Designing an antibody against a SirA-like protein

The target is a SirA-like protein from Bacillales: MSIKKQDQVLVSGSLDVRGESCPYPELYTLDAIKQLESGQILEVIADCPQSFINVPESAEKHGHKVLNTVKNGSTSYFYIQVK

The starting antibody Fv, with each chain numbered sequentially: VH: EVQLVESGGGLVQPGGSLRLSCAASGFYFDLYFMNWVRQAPGKGLEWVGEIKNKDNDYTTHYAESVKGRFTISRDDSKNSLYLQMNSLKTEDTAVYYCARELHGSVRYRISQMKFTPWGQGTTVTVSS VL: DIVMTQTPLSLSVTPGQPASISCKSSQSLLDSDGYTQLNWVLQKPGQSPQRLIYEGKYRYSGVPDRFSGSGSGTDFTLKISRVEAEDVGVYYCMQDLRHLTFGQGTKLEIK

Predicted complex (target, then binder):
Amino acid sequence: MSIKKQDQVLVSGSLDVRGESCPYPELYTLDAIKQLESGQILEVIADCPQSFINVPESAEKHGHKVLNTVKNGSTSYFYIQVK
Amino acid sequence: EVQLVESGGGLVQPGGSLRLSCAASGFYFDLYFMNWVRQAPGKGLEWVGEIKNKDNDYTTHYAESVKGRFTISRDDSKNSLYLQMNSLKTEDTAVYYCARELHGSVRYRISQMKFTPWGQGTTVTVSS
Amino acid sequence: DIVMTQTPLSLSVTPGQPASISCKSSQSLLDSDGYTQLNWVLQKPGQSPQRLIYEGKYRYSGVPDRFSGSGSGTDFTLKISRVEAEDVGVYYCMQDLRHLTFGQGTKLEIK
């Protein structure tokens, strides 16, 4: 059974790294991307303040496409398409 | 590719010592908790112990059957996990596997997640 | 330590028929963030263990859709809708809420 986010946001998976201090959300994101195929979309959920900048910048630096970034309070949601 | 390769197994007499190694590649080793799991001949899988990552102070935990005799360590610069086994007993005879673990604050919900490997194992035989 | 109890310990199945394996934990496997820390692992003859199911229900990549997991809290089930010859081996439930502990294993054979 797919989670509802995957069905409605067209993500291939979700990585929840809330509670991790920077820079670990960025590192876990890069590591999780290795487990996906080109074109698949990863949702990343983080709450370390610097992740709002560092996660999307690191993904783009490694050639992935950041489709969307959403901030809701202290929580950030990133939607990253794997190159 | 993600790989875990155990080594250092062999034949040893009761009371002896042996050091196992696990070489990791293809992932960011220093992010993960690492575990040793063993399987005695004809028996099921038995957890031996874990070592946490640097962010969790490399804290270790052991099964009661090995506590005080086995020591887990890691060297993140070499992507390596170690198991020092002292005061070996015949009941320690098993195939030993290393296994990586996503720790409790990192969770995946990926319907197409690639298989997370275990190593091939290394055999320890304790007999006189 | 969290004790994991599997039933049955042995299962002999005609090819094409379903199989079901139960796993009970001595305490809830739901963590404080709402994730279920229950995995299913298969060890085929002569091979290292391989993971099948995480969070009680999600399949790893490459695991056929005839495998399904269900349950919550302390009661979990692995089902194989149509057993094939390649499914032989020993199935373990494993918790990773507090360290790793395994059920006793369920040996699946084809008859």

All structures and outcomes here are computed predictions, and binding was never measured.

1. What does VH Ser111→Tyr do in CDR-H3? Prediction: The modelled interaction is essentially unchanged, and the starting design remains the running best. Serine only grazes target Ser12, whereas tyrosine rests against target Ser12 and Gly13 and forms a backbone hydrogen bond with Ser12. VH Tyr28 also gains contact with target Leu27. The added contacts bring no clear benefit.

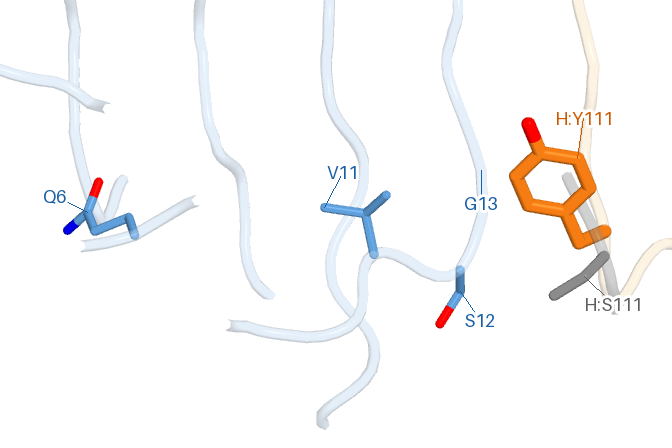
VH Ser111→Tyr near target Ser12 and Gly13, with the old side chain gray, the new one orange and target residues blue. Here and below, any dashes link polar atoms that lie close in one sampled model; a bond that most other predictions lack is treated as absent in the text.

2. How does the design respond to VH Asp55→Pro in CDR-H2? Prediction: The modelled interaction gets much stronger, and this variant becomes the running best. Aspartate lies against target Tyr24 but holds its negative charge close to target Glu20. Proline keeps the Tyr24 contact and is uncharged. Relief of that repulsion is the likely explanation, although proline may also steady the loop.

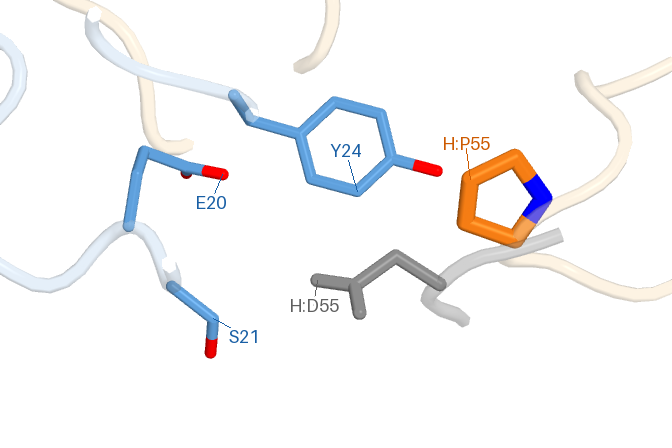
VH Asp55→Pro beside target Glu20, Ser21 and Tyr24.

3. What follows from combining VH Tyr108→Glu and VH Ile110→Leu in CDR-H3? Prediction: The pair weakens the modelled interaction and is dropped. Tyrosine packs against target Leu15, which glutamate scarcely reaches. At VH position 110, leucine keeps target Gly13 but trades Leu36 and Leu42 for Ala32. A carboxylate probably suits this nonpolar patch poorly, though the effects of the two edits cannot be separated here.

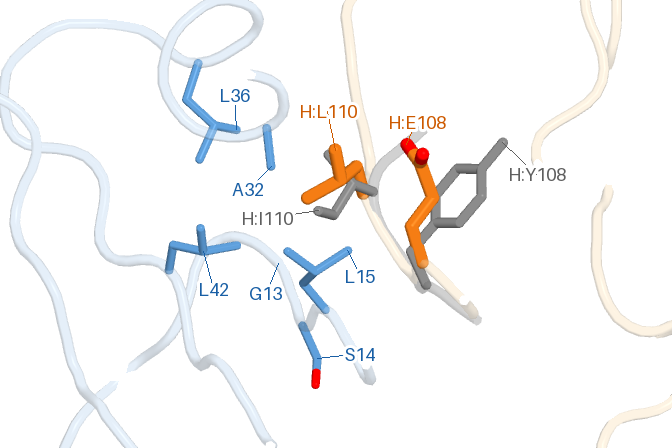
VH Tyr108→Glu and Ile110→Leu among target Gly13, Leu15, Ala32, Leu36 and Leu42.

4. What happens with VH Gln112→Gly in CDR-H3? Prediction: The modelled interaction becomes much weaker, so glutamine stays. It only brushes target Gln35, Leu36 and Gln40, and glycine retains a faint contact with Gln35. Elsewhere, VH Arg100 loses its hydrogen bond to target Gln35, while VH Lys114 gains contact with that residue and a salt bridge to target Glu37. Such changes suggest that glutamine helps set the loop's position.

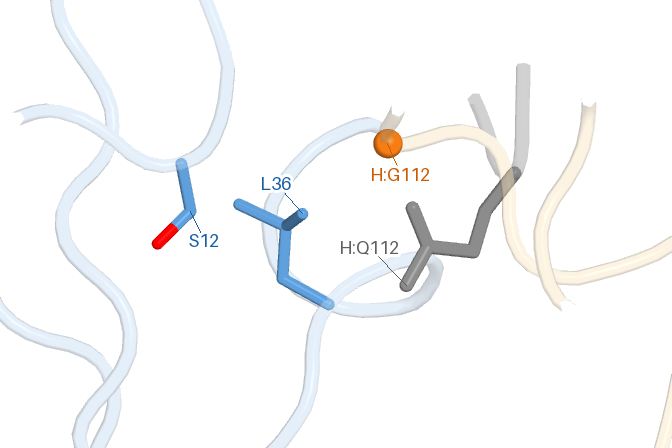
VH Gln112→Gly near target Ser12 and Leu36, with the old binder laid onto the new pose.

5. How does VH Ser105→Tyr, also in CDR-H3, fare? Prediction: This edit greatly weakens the modelled interaction and is not kept. Serine hydrogen-bonds to target Glu20, which tyrosine hardly contacts. VH Arg100 and Met113 both lose hold of target Gln35. New contacts from VH Tyr108 to target Asp31 and Ala32, and from the VH Ser111 backbone to target Ser12, do not compensate. The bulky ring probably cannot place its hydroxyl where serine does, and shifts the loop.

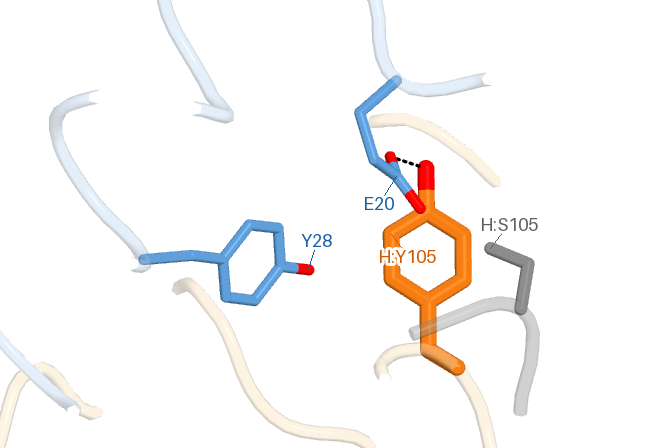
VH Ser105→Tyr with target Glu20 and Tyr28.

6. What is the effect of VH Tyr108→Met? Prediction: The strength of the modelled interaction holds steady, and the running best keeps tyrosine. Methionine preserves the contact with target Leu15 on a strand and also reaches Ala32 on a helix. A flexible nonpolar side chain apparently serves this patch about as well as an aromatic ring.

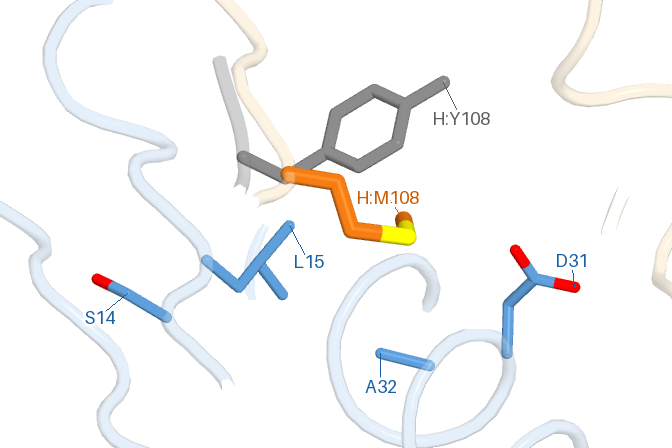
VH Tyr108→Met among target Ser14, Leu15, Asp31 and Ala32.

7. What if VH Ile110→Leu is paired with VL Asp33→Tyr in CDR-L1? Prediction: The modelled interaction stays about level, and neither edit is carried forward. Leucine still meets target Gly13 but gives up Leu36 and Leu42. Where the VL aspartate has no lasting contact, tyrosine lies against target Arg18 and hydrogen-bonds to the backbone of Arg18 and Gly19. VH His103 also gains a hydrogen bond to target Tyr28. The gains and losses may cancel, or each may be small.

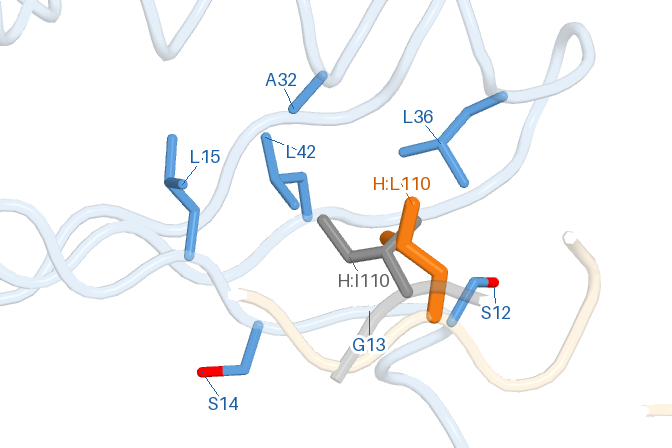
VH Ile110→Leu with target Gly13, Ala32, Leu36 and Leu42.

8. What does VH Lys54→Ile do in CDR-H2? Prediction: There is no appreciable change in the modelled interaction, so lysine remains. Neither side chain makes a persistent contact with the target, which probably explains why exchanging a positive charge for a branched hydrocarbon matters so little.

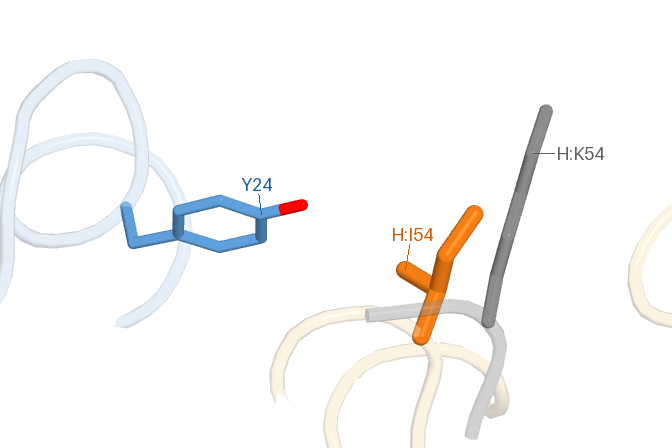
VH Lys54→Ile shown with target Tyr24.

9. How do VH Leu31→Arg and VH Tyr32→Phe fare together in CDR-H1? Prediction: The modelled interaction gets far weaker, and both are discarded. Leucine nestles against target Tyr24, Leu27, Tyr28 and Asp31, while tyrosine hydrogen-bonds to target Asp31 and Gln35. The variant cannot be placed reliably, so its contacts are unknown. Arginine brings charge to a largely nonpolar helix face, and phenylalanine lacks the hydrogen-bonding hydroxyl; either could contribute.

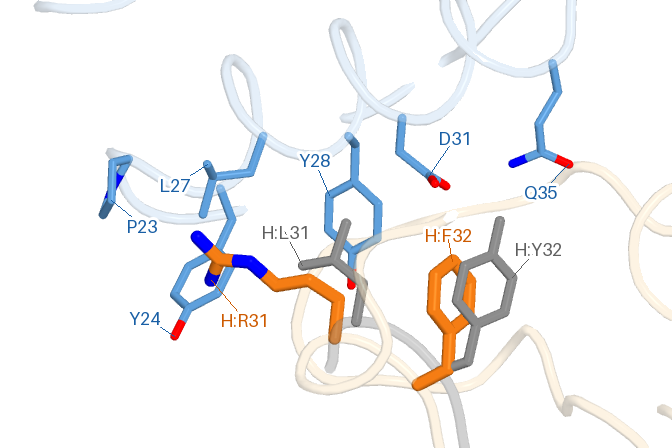
VH Leu31→Arg and Tyr32→Phe laid onto the earlier design's pose, near target Tyr24, Leu27, Tyr28, Asp31 and Gln35.

10. What comes of VH Arg100→Ile at the base of CDR-H3? Prediction: A much weaker modelled interaction results, and arginine is retained. In the running best it hydrogen-bonds to target Gln35, which an isoleucine side chain cannot do. The variant's position on the target is uncertain, so loss of that bond is only a plausible cause, as is a change in loop shape.

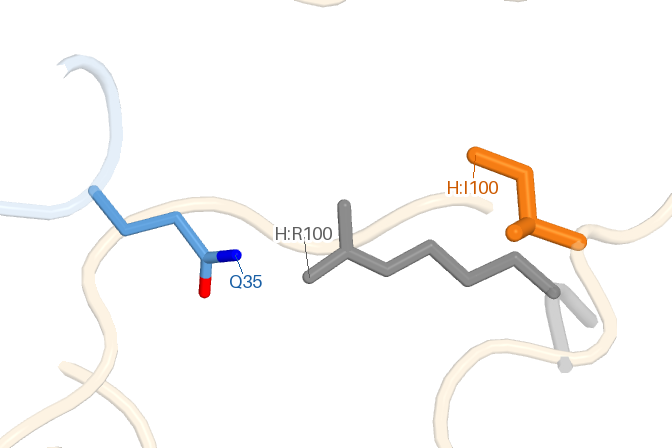
VH Arg100→Ile beside target Gln35.

11. What does VH Leu31→Asn do? Prediction: The modelled interaction weakens sharply, leaving the running best as it is. Leucine covers target Tyr24, Leu27, Tyr28 and Asp31, but no dependable arrangement emerges with asparagine. The two side chains are broadly similar in size, which suggests that this site needs leucine's nonpolar surface.

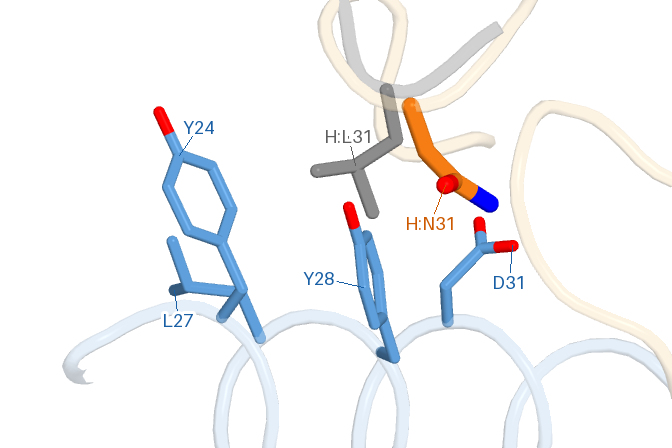
VH Leu31→Asn with target Tyr24, Leu27, Tyr28 and Asp31.

12. What happens when VH Tyr108→Met accompanies VH Ser111→Pro? Prediction: The modelled interaction gets stronger, and both edits join VH Pro55 in the running best. Methionine keeps target Leu15 and adds Ala32, and proline settles against target Ser12, where serine has no stable contact. VH Ile110 exchanges target Gly13 for Gln35, which VH Met113 releases. Methionine alone makes little difference in trial 6, so the gain seems to need proline, perhaps to stiffen the loop. Whether proline would suffice alone is untested.

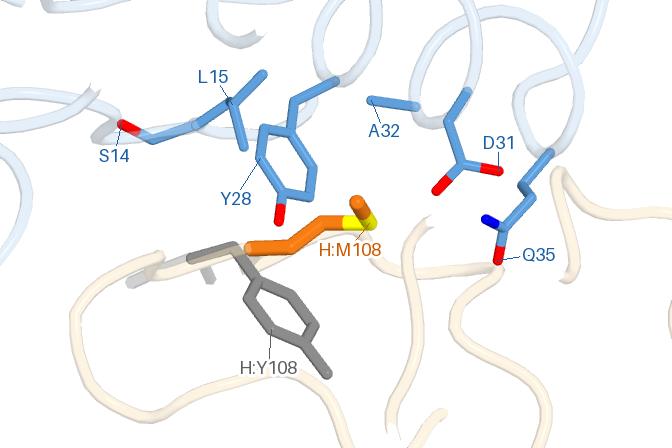
VH Tyr108→Met near target Leu15, Tyr28, Ala32 and Gln35.

13. How does the design respond to VH Tyr28→Phe in CDR-H1 together with VH Ile110→Leu? Prediction: The modelled interaction is about as strong as before, and neither edit is adopted. Phenylalanine reproduces tyrosine's packing against target Leu30, Asp31 and Lys34 and keeps the backbone hydrogen bond to Asp31, so the hydroxyl appears dispensable. Leucine retains isoleucine's contacts with target Gln35 and Leu36 and adds Ala32.

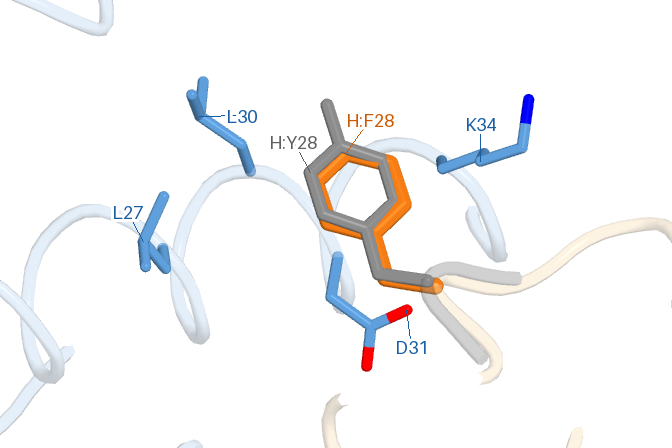
VH Tyr28→Phe alongside target Leu27, Leu30, Asp31 and Lys34.

14. What is the effect of VH Gln112→Asn, which shortens the side chain by one carbon? Prediction: The modelled interaction gets weaker, so glutamine is kept. In the running best it now lies against target Glu37 and hydrogen-bonds to Gln40, whereas asparagine merely skims Gln35. VH Val2, Tyr32 and Arg100 all lose interactions with target Gln35. VH Leu31 gains a backbone hydrogen bond to target Tyr28, and VH Ile110 picks up target Gly13 and Ser14. The shorter amide probably cannot reach glutamine's partners, letting the interface shift.

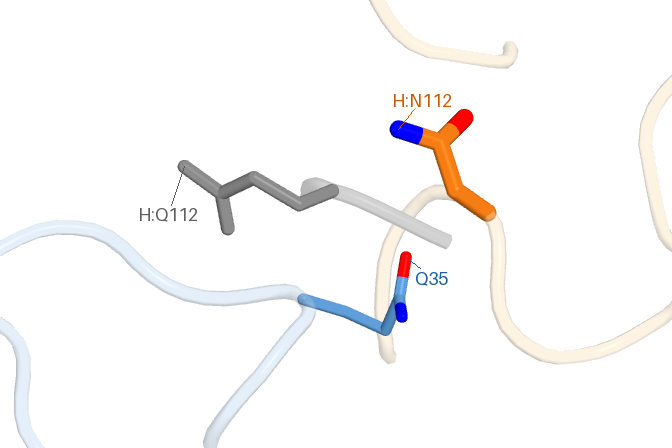
VH Gln112→Asn near target Gln35, with the old binder laid onto the new pose.

15. What does VH Leu31→Arg do by itself? Prediction: It makes the modelled interaction far weaker and is rejected. Leucine's fit against target Tyr24, Leu27, Tyr28 and Asp31 gives way to a complex too uncertain to interpret. Here arginine is damaging even with VH Tyr32 intact. Taken with the asparagine result, this suggests that the helix face disfavors polar side chains at this spot, charged or not.

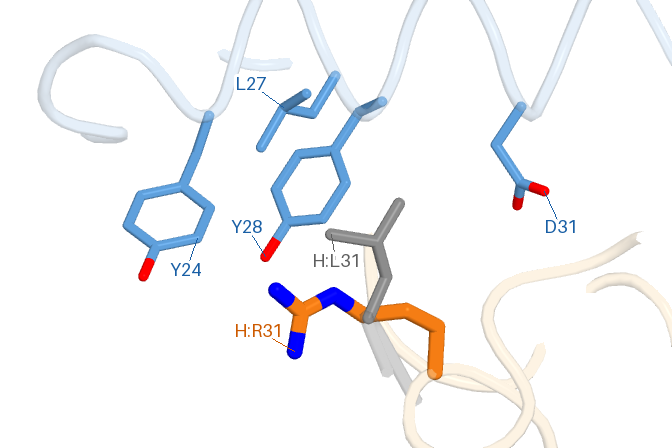
VH Leu31→Arg with target Tyr24, Leu27, Tyr28 and Asp31.

16. What follows from VH Phe27→Tyr in CDR-H1? Prediction: The modelled interaction hardly changes, and phenylalanine stays. It makes only glancing contact with target Asp31, Lys34 and Gln35, while tyrosine rests more fully against Gln35. There seems to be room for the hydroxyl but little to gain from it.

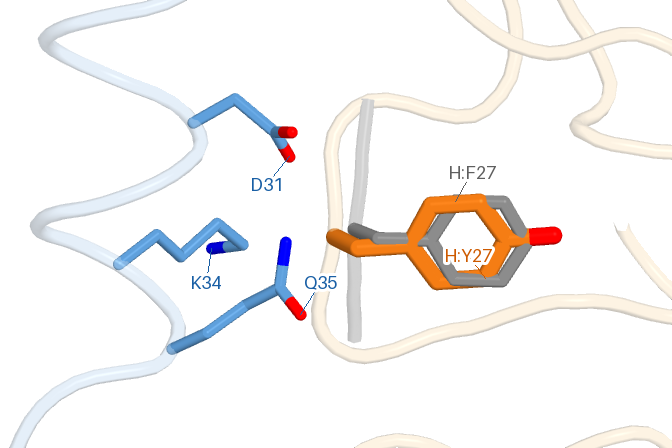
VH Phe27→Tyr near target Asp31, Lys34 and Gln35.

The best design overall comes from trial 12 and carries VH Asp55→Pro, Tyr108→Met and Ser111→Pro, with VL unchanged. Its interface is predicted with confidence, and its modelled interaction is much stronger than that of the starting design.

Its sequence: VH: EVQLVESGGGLVQPGGSLRLSCAASGFYFDLYFMNWVRQAPGKGLEWVGEIKNKPNDYTTHYAESVKGRFTISRDDSKNSLYLQMNSLKTEDTAVYYCARELHGSVRMRIPQMKFTPWGQGTTVTVSS VL: DIVMTQTPLSLSVTPGQPASISCKSSQSLLDSDGYTQLNWVLQKPGQSPQRLIYEGKYRYSGVPDRFSGSGSGTDFTLKISRVEAEDVGVYYCMQDLRHLTFGQGTKLEIK

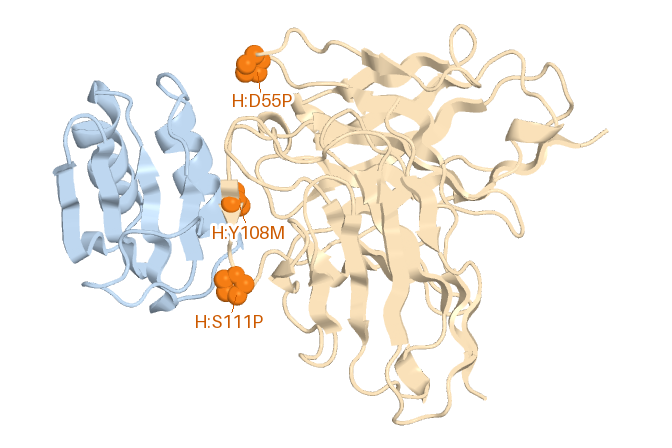
The whole final complex, with the target pale blue, the binder pale orange and the side chains that differ from the start as orange spheres.

The predictions favor a binder that uses VH to cover the target's helix face and pair with a nearby strand. On the helix, they favor nonpolar leucine at VH 31 and an aromatic ring at VH 28, with VH Tyr32 hydrogen-bonding to target Asp31 and Gln35, and VH Arg100 to Gln35. Near target Glu20, they favor uncharged proline at VH 55 and a small hydrogen-bonding serine at VH 105.

Along the strand, the backbones of VH Arg107 and Arg109 pair with target Asp16 and Ser14. Around them, the preferred arrangement is methionine at VH 108 together with proline at VH 111, an aliphatic side chain at VH 110, and glutamine at VH 112, long enough to reach target Gln40. The predictions argue against a polar side chain at VH 31, a negative charge near target Glu20, a bulky ring at VH 105, isoleucine at VH 100, a shorter residue at VH 112 and, less certainly, an acidic one at VH 108.